Client: Which surface does my nanobody cover on this GreA/GreB family elongation factor from Cytophagales?

Target: MMTTGQKRIVTLEDYNRLMQLIEPLRVKREMPLHVEHLLARLGNAELVDQQEVGKNIITMNTKMLLKNLSNGREAQITLAYPKEANHLNSRISIFSDIGVSLLGSKRGEVVTWQTPVGQGQFCVEEVLYQPEAAKEFQL

Starting nanobody: QVQLVESGGGLVQAEGSLRLSCLVSGDIPNAYIIGWYRQAPGKQREFVARILAFGKINYADSVRGRFTISKDNSKKTLYLQMGSLQPEDTAVYYCRLLNNNDYWGQGTQVTVSS

This is the structural model for those sequences.
Amino acid sequence: MMTTGQKRIVTLEDYNRLMQLIEPLRVKREMPLHVEHLLARLGNAELVDQQEVGKNIITMNTKMLLKNLSNGREAQITLAYPKEANHLNSRISIFSDIGVSLLGSKRGEVVTWQTPVGQGQFCVEEVLYQPEAAKEFQL
Amino acid sequence: QVQLVESGGGLVQAEGSLRLSCLVSGDIPNAYIIGWYRQAPGKQREFVARILAFGKINYADSVRGRFTISKDNSKKTLYLQMGSLQPEDTAVYYCRLLNNNDYWGQGTQVTVSS
Repeated sequence: MMTTGQKRIVTLEDYNRLMQLIEPLRVKREMPLHVEHLLARLGNAELVDQQEVGKNIITMNTKMLLKNLSNGREAQITLAYPKEANHLNSRISIFSDIGVSLLGSKRGEVVTWQTPVGQGQFCVEEVLYQPEAAKEFQL
Repeated sequence: QVQLVESGGGLVQAEGSLRLSCLVSGDIPNAYIIGWYRQAPGKQREFVARILAFGKINYADSVRGRFTISKDNSKKTLYLQMGSLQPEDTAVYYCRLLNNNDYWGQGTQVTVSS
């Protein structure tokens, strides 16, 4: 189930941008449950500079290969900010159950989240592109 | 544009105290991380202390318990109260403000003599 003692690694830059996006939702008291989970994970995260983050950590705008552990199917996705999310290009919003479960995990880690029909499980098989490793620091 | 100006550095005896100030001016963003870094001669710049956008504070292990970071929003000033100073704390101390941009001050020298 959920591992309450495991910290996620988040860059200072991603932390700041994500908190800016969450704040309007907090003020309006319109926070979906997965955004509440994101806020809690950010509050407990190990914060690092983007120049020092490990290359296998899932940061914002990271492209990765996920393996569904129930059926073995693989998909390439990019973890994206909400305005840049696009289902047709496999850009999954951080404001989603899957997005929240991925942020700050690392290659080889099994990530889980709750769905109405049960618990989903995926393995982060590969990090295909991480902006920080490519030295393409955020706008 | 954001400008950062440090002050309060100087020469101090071991076990002494100093208070650094960082005046923040310009178009200050609504959400930012602000803190202190330091660089001793011949060493890489290292993190000292920071205040996150919602007020949570982080300290480097080497200064925890000895240094206190704070800010006064009305004066637009970040502070670092440094106590129990040791020669190893000798460095140029820099103020940093991070939002979508990464701003650094010019630094202020702190020298701790034995």

Consultant: A largely helical face, where the target's Leu12, Tyr15, Met19 and Leu47 lie among polar residues such as Glu13, Gln20, Glu23 and Asp49. All three of the nanobody's binding loops, the CDRs, reach it. Every structure and binding change here is computed, not measured. Numbering runs sequentially along each chain, without an antibody scheme.

Client: Take the start as the running best, and compare each nanobody mutant with whichever design holds that place. What does Phe54 to Trp do to binding?

Consultant: Predicted binding suffers greatly. Phe54, in CDR2, rests against the target's Met19 and Glu23, while the mutant has no reliable pose. The larger ring may be hard to accommodate in the loops as they stand.

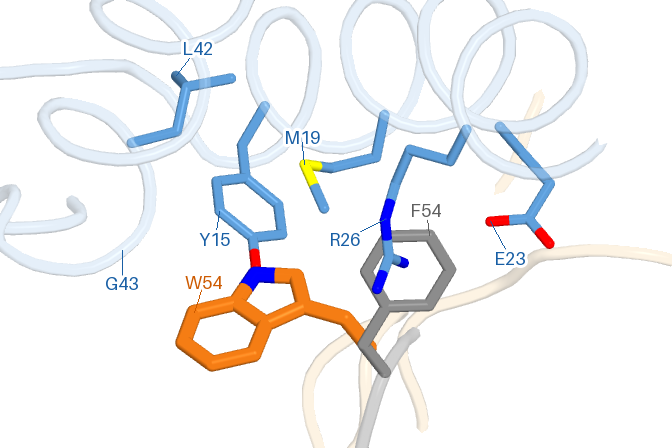
Phe54 to Trp near the target's Met19, Glu23 and Arg26, with the old side chain gray, the new one orange and target residues blue. The close-ups each come from a single predicted structure, whose polar contacts are dashed; the text goes by what most predictions agree on, which may be fewer bonds.

Client: Might Ala31 to Val together with Phe54 to Trp bind more poorly?

Consultant: No, it is predicted to bind better, and becomes the running best. In CDR1, Ala31 meets only the target's Gln20, whereas valine also reaches Met19 and Glu23. Trp54 keeps the phenylalanine's contacts, extends to the target's Ile22, Arg26 and Leu39, and hydrogen bonds to Glu23. The nanobody's Ile33 and Ala53 also settle against the target's Tyr15 and Met19, respectively. Since Trp54 fares badly alone, Val31 seems to help seat it.

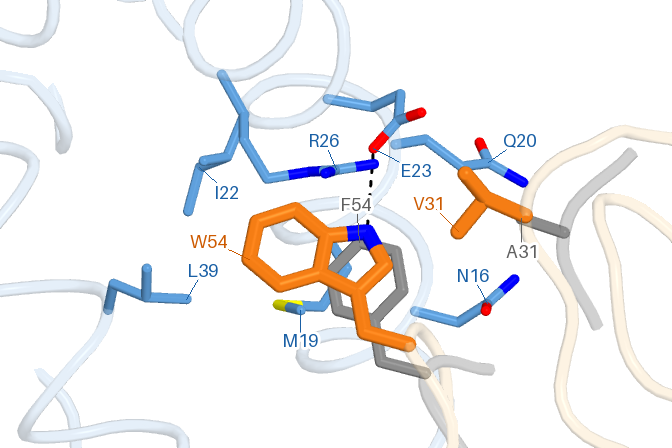
Ala31 to Val and Phe54 to Trp beside the target's Met19, Gln20, Glu23 and Arg26.

Client: Is binding preserved with Val31 to Gly and Trp54 to Tyr?

Consultant: No, the prediction drops sharply, and the docking becomes uncertain. Glycine removes the side chain lying over the target's Met19, Gln20 and Glu23, and tyrosine offers less surface than tryptophan. Either could be responsible.

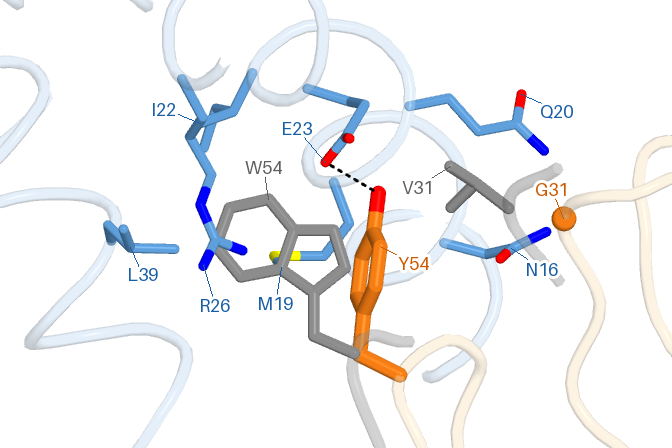
Val31 to Gly and Trp54 to Tyr near the target's Met19, Gln20 and Glu23.

Client: Would Ile33 to Pro with Arg96 to Glu be a stronger or weaker candidate?

Consultant: Much weaker, by prediction, with no dependable pose. Ile33 in CDR1 covers the target's Leu12, Tyr15 and Asn16, and Arg96 in CDR3 forms salt bridges with its Glu13 and Asp49. Proline could distort the backbone, while glutamate would face like charges.

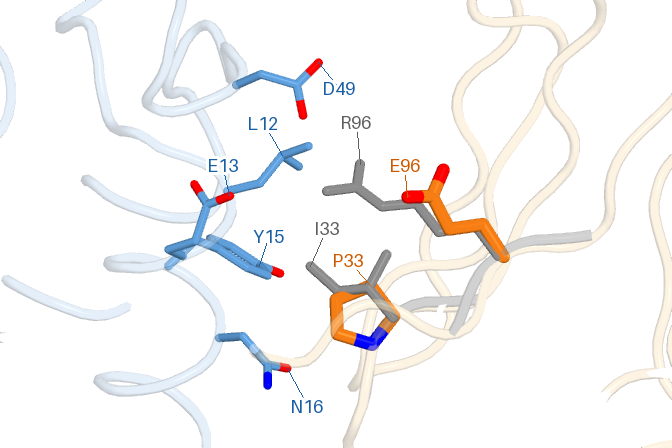
Ile33 to Pro and Arg96 to Glu near the target's Leu12, Glu13, Tyr15 and Asp49.

Client: If we change Pro29 to Ser, do we lose affinity?

Consultant: Yes, predicted affinity falls steeply, and no clear pose emerges. Pro29 has no lasting contact with the target, so contacts don't explain this. Its rigid ring may hold CDR1 in shape.

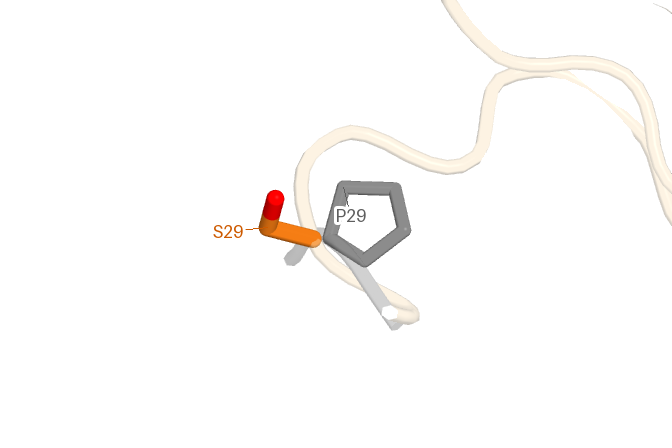
Pro29 to Ser, with no target residue close enough to draw.

Client: Is Tyr32 to Gly with Leu52 to Phe likely to gain or lose affinity?

Consultant: It is expected to lose a great deal, and cannot be placed with confidence. Tyr32 in CDR1 only grazes the target's Asn16, while Leu52 in CDR2 fits against its Tyr15 and Leu47. Glycine might loosen the loop, or phenylalanine might crowd that hydrophobic patch.

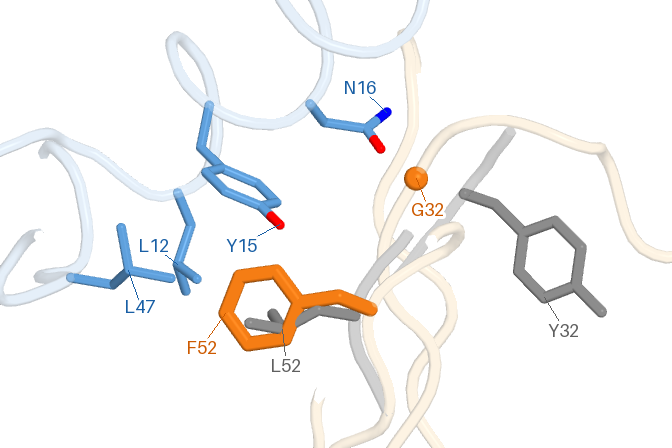
Tyr32 to Gly and Leu52 to Phe near the target's Tyr15, Asn16 and Leu47.

Client: Characterise the effect of Ala53 to Ile with Asn99 to Gln.

Consultant: Unfavourable: modelled binding declines. Ile53 in CDR2 touches the target's Met19, as alanine does. In CDR3, Asn99 brushes the target's Asn16 and Gln20, whereas Gln99 makes a backbone hydrogen bond to Asn16. The nanobody's Tyr37 gains a hydrogen bond to the target's Asp49, and its Leu98 meets Asn16, but Val31 loses Met19. Perhaps the bulkier isoleucine displaces the valine, though the mutations aren't separated.

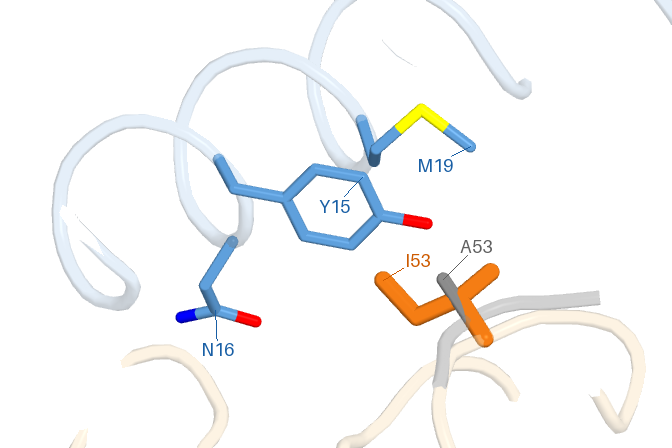
Ala53 to Ile beside the target's Tyr15, Asn16 and Met19.

Client: Should we expect poorer binding from Arg96 to Lys with Leu98 to Val?

Consultant: Yes, far poorer binding is expected, without a settled pose. Lysine keeps the charge but lacks arginine's broad, forked tip, which may be needed to engage the target's Glu13 and Asp49 together. Valine also shortens a CDR3 side chain that leans on the target's Leu12 and Glu13.

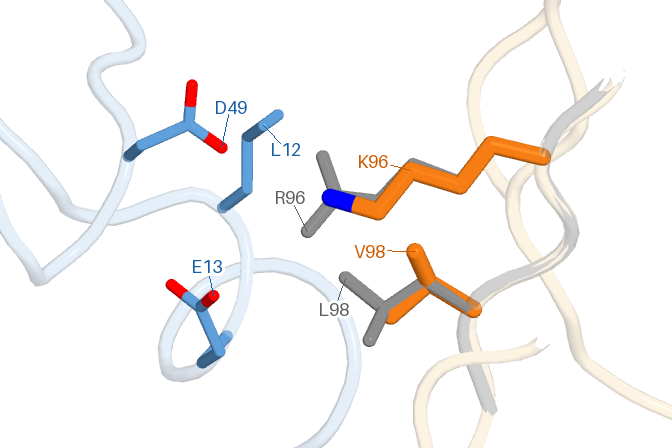
Arg96 to Lys and Leu98 to Val near the target's Leu12, Glu13 and Asp49.

Client: Does binding hold with Val31 to Ile and Tyr32 to Asn?

Consultant: No, it is predicted to be greatly reduced, and the pose is unresolved. Isoleucine adds bulk where valine already meets the target's Met19, Gln20 and Glu23. Asparagine replaces a ring that scarcely reaches the target's Asn16. This pair alone cannot tell us which matters.

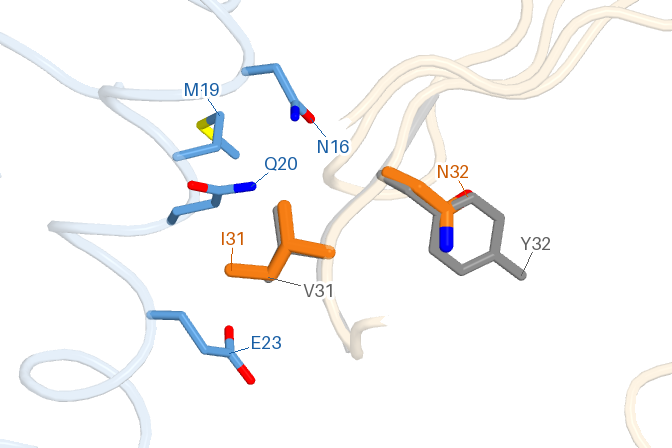
Val31 to Ile and Tyr32 to Asn near the target's Asn16, Met19, Gln20 and Glu23.

Client: Is Arg96 to Ile with Asn99 to His a stronger candidate or a weaker one?

Consultant: Far weaker in the model, with no trustworthy placement. Isoleucine cannot make salt bridges with the target's Glu13 and Asp49. That seems likelier to matter than disturbing Asn99's faint contacts with its Asn16 and Gln20, although histidine could contribute.

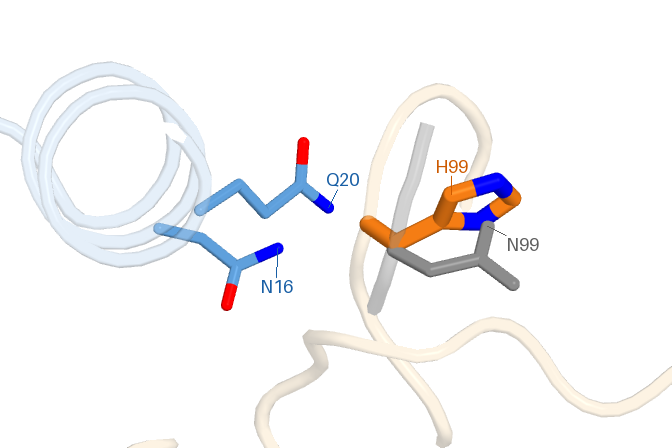
Asn99 to His near the target's Asn16 and Gln20.

Client: Do we lose affinity with Asp102 to Asn?

Consultant: No, we gain predicted affinity, and this becomes the running best. Neither residue at this CDR3 position touches the target steadily, so direct contacts offer no explanation. Removing a negative charge may ease the approach to the target's acidic Glu13 and Asp49.

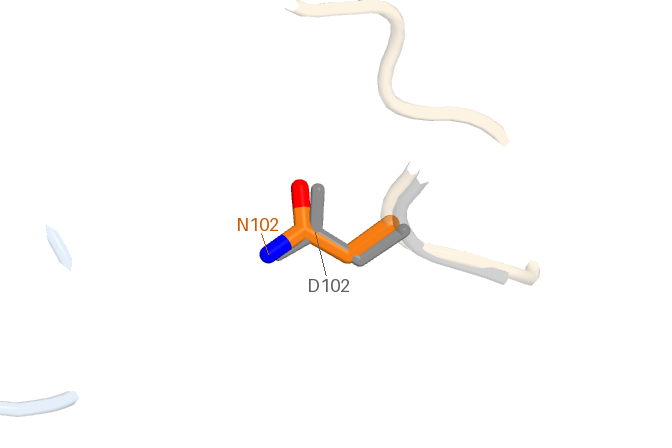
Asp102 to Asn, with no target residue near enough to show.

Client: Assess whether Tyr32 to Asn with Leu98 to Ile gains or loses affinity.

Consultant: It is expected to gain, and is carried forward as the running best. Asn32 skims the target's Asn16, as tyrosine does. Ile98 retains leucine's packing on the target's Leu12 and Glu13 and adds a backbone hydrogen bond to Asn16. The nanobody's Asn99 makes one to Asn16 too, and Asn102 now hydrogen bonds to the target's Glu13, although Trp54 loses Ile22. CDR3 appears better seated, but neither mutation can take sole credit. Asn32 being acceptable here casts suspicion on Ile31 in the earlier pairing.

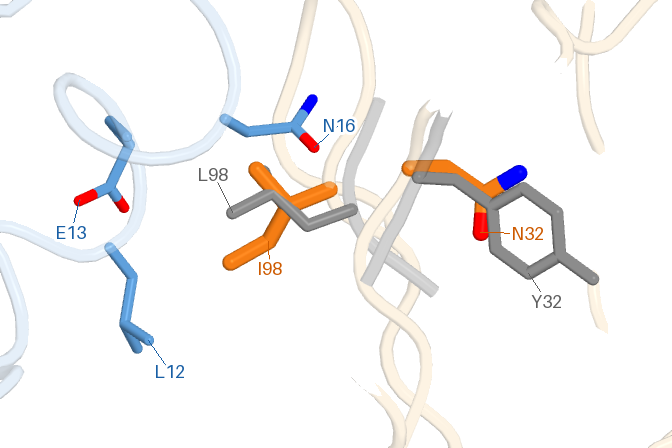
Tyr32 to Asn and Leu98 to Ile beside the target's Leu12, Glu13 and Asn16.

Client: How do Pro29 to Ser and Ile57 to Leu together affect binding?

Consultant: Computed binding suffers badly. Pro29 now just reaches the target's Gln20, and serine loses that touch. Position 57 in CDR2 makes no stable contact either way. Val31, however, loses its packing on the target's Met19 and the backbone hydrogen bond to Gln20 that it has in the running best, suggesting that CDR1 shifts.

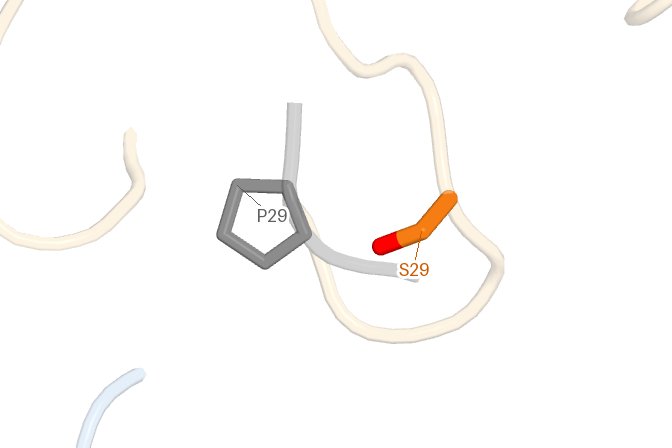
Pro29 to Ser, with no target residue within drawing distance.

Client: Might Arg50 to Glu with Asn100 to Gly bind more poorly?

Consultant: Yes, much more poorly by prediction, with no convincing pose. Arg50 in CDR2 lies against the target's Leu12, and Asn100 in CDR3 hardly touches its Gln20. Glutamate shortens the packing side chain and brings negative charge toward an acidic area, while glycine may slacken CDR3.

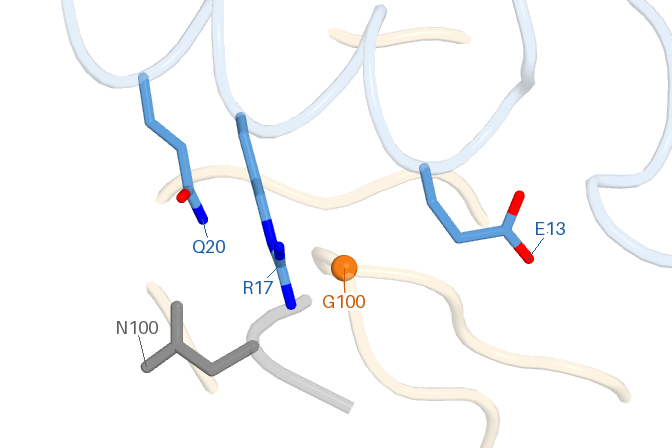
Asn100 to Gly near the target's Glu13, Arg17 and Gln20.

Client: Is binding preserved with Leu52 to Ala and Ile98 to Met?

Consultant: No, modelled binding is heavily reduced. Ala52 keeps the target's Tyr15 but no longer reaches Leu47. Met98 still covers the target's Leu12 and Glu13 but loses the backbone bond to Asn16. The nanobody's Arg96 and Asn102 both let go of Glu13, and Val31 loses its bond to Gln20. Its Ala53 and Lys56 gain contacts with Tyr15, and Trp54 regains Ile22, so the nanobody may be tilting toward CDR2 at CDR3's expense.

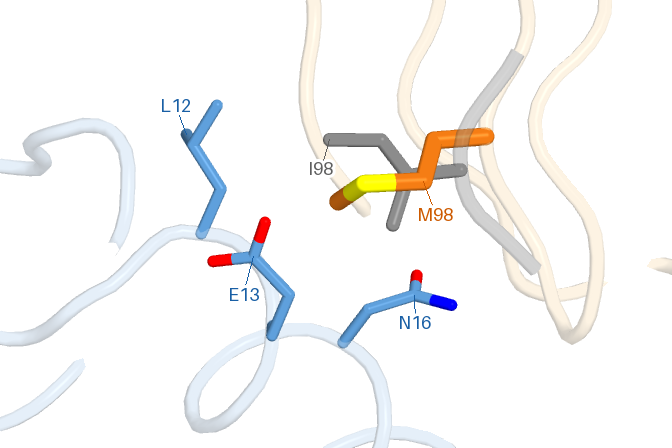
Ile98 to Met beside the target's Leu12, Glu13 and Asn16.

Client: Would Pro29 to Ser alone make the present running best stronger or weaker?

Consultant: Much weaker, the prediction suggests. Serine grazes the target's Gln20 just as proline does, yet Ile98, over in CDR3, loses its backbone bond to the target's Asn16. Every mutant carrying Ser29 fares badly, which fits an indirect role for proline in shaping the loops.

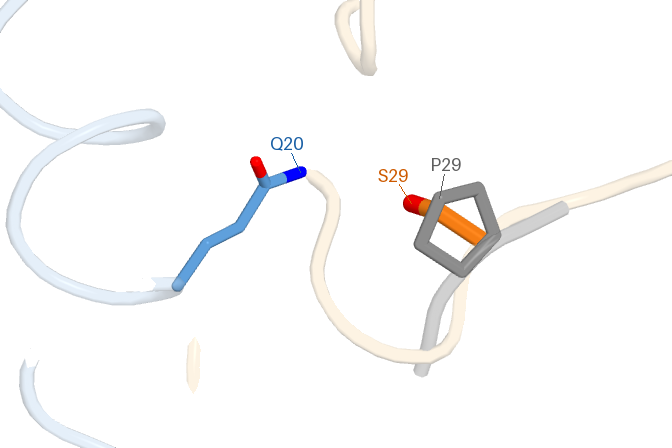
Pro29 to Ser beside the target's Gln20.

Client: If we change Val31 to Arg, do we lose affinity?

Consultant: Yes, predicted affinity falls a long way. Arg31 keeps valine's contacts with the target's Gln20 and adds a salt bridge to Glu23 and a backbone hydrogen bond to Asn16, while Trp54 gains packing on Glu23. But position 31 no longer covers the target's Met19, and Ile98 and Asn99 both lose their backbone bonds to Asn16. An exposed salt bridge apparently cannot repay those losses.

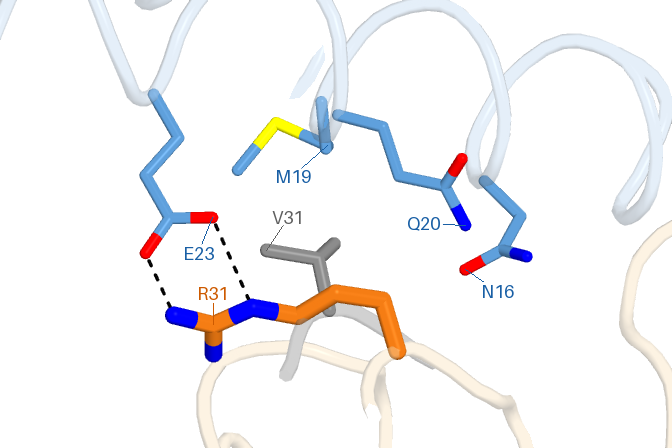
Val31 to Arg beside the target's Asn16, Met19, Gln20 and Glu23.

Client: Which design is best overall?

Consultant: The one carrying Ala31 to Val, Tyr32 to Asn, Phe54 to Trp, Leu98 to Ile and Asp102 to Asn. It is predicted to bind far better than the start, with a confidently modelled interface.

Its sequence: QVQLVESGGGLVQAEGSLRLSCLVSGDIPNVNIIGWYRQAPGKQREFVARILAWGKINYADSVRGRFTISKDNSKKTLYLQMGSLQPEDTAVYYCRLINNNNYWGQGTQVTVSS

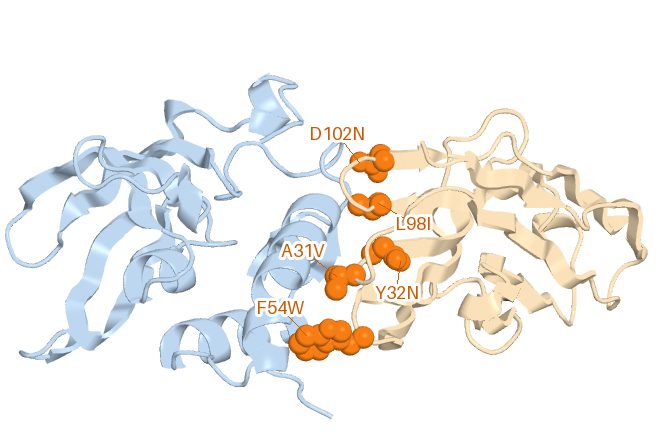
The whole final complex, with the target pale blue, the nanobody pale orange and side chains that differ from the start as orange spheres.

Client: So what does this target want from a binder?

Consultant: The predictions favor closely fitted hydrophobic packing, edged with polar bonds. Around the target's Met19 and Glu23, they favor compact Val31 paired with the broad ring of Trp54, with a small Ala53 nearby. Aliphatic Ile33, Leu52 and Ile98, helped by Arg50, cover the target's patch of Leu12, Tyr15 and Leu47. Arg96 supplies positive charge to the target's Glu13 and Asp49, with neutral Asn102 also bonding to Glu13. Backbone hydrogen bonds link the nanobody's Ile98 and Asn99 to the target's Asn16, and Lys56 to its Gly43.

They argue against replacing the nanobody's Pro29 with serine, putting a long side chain at 31, or using Trp54 without Val31. On evidence that comes mostly from paired mutations, they also discourage replacing Arg96, resizing Leu52, and bringing negative charge toward the target's Glu13 and Asp49.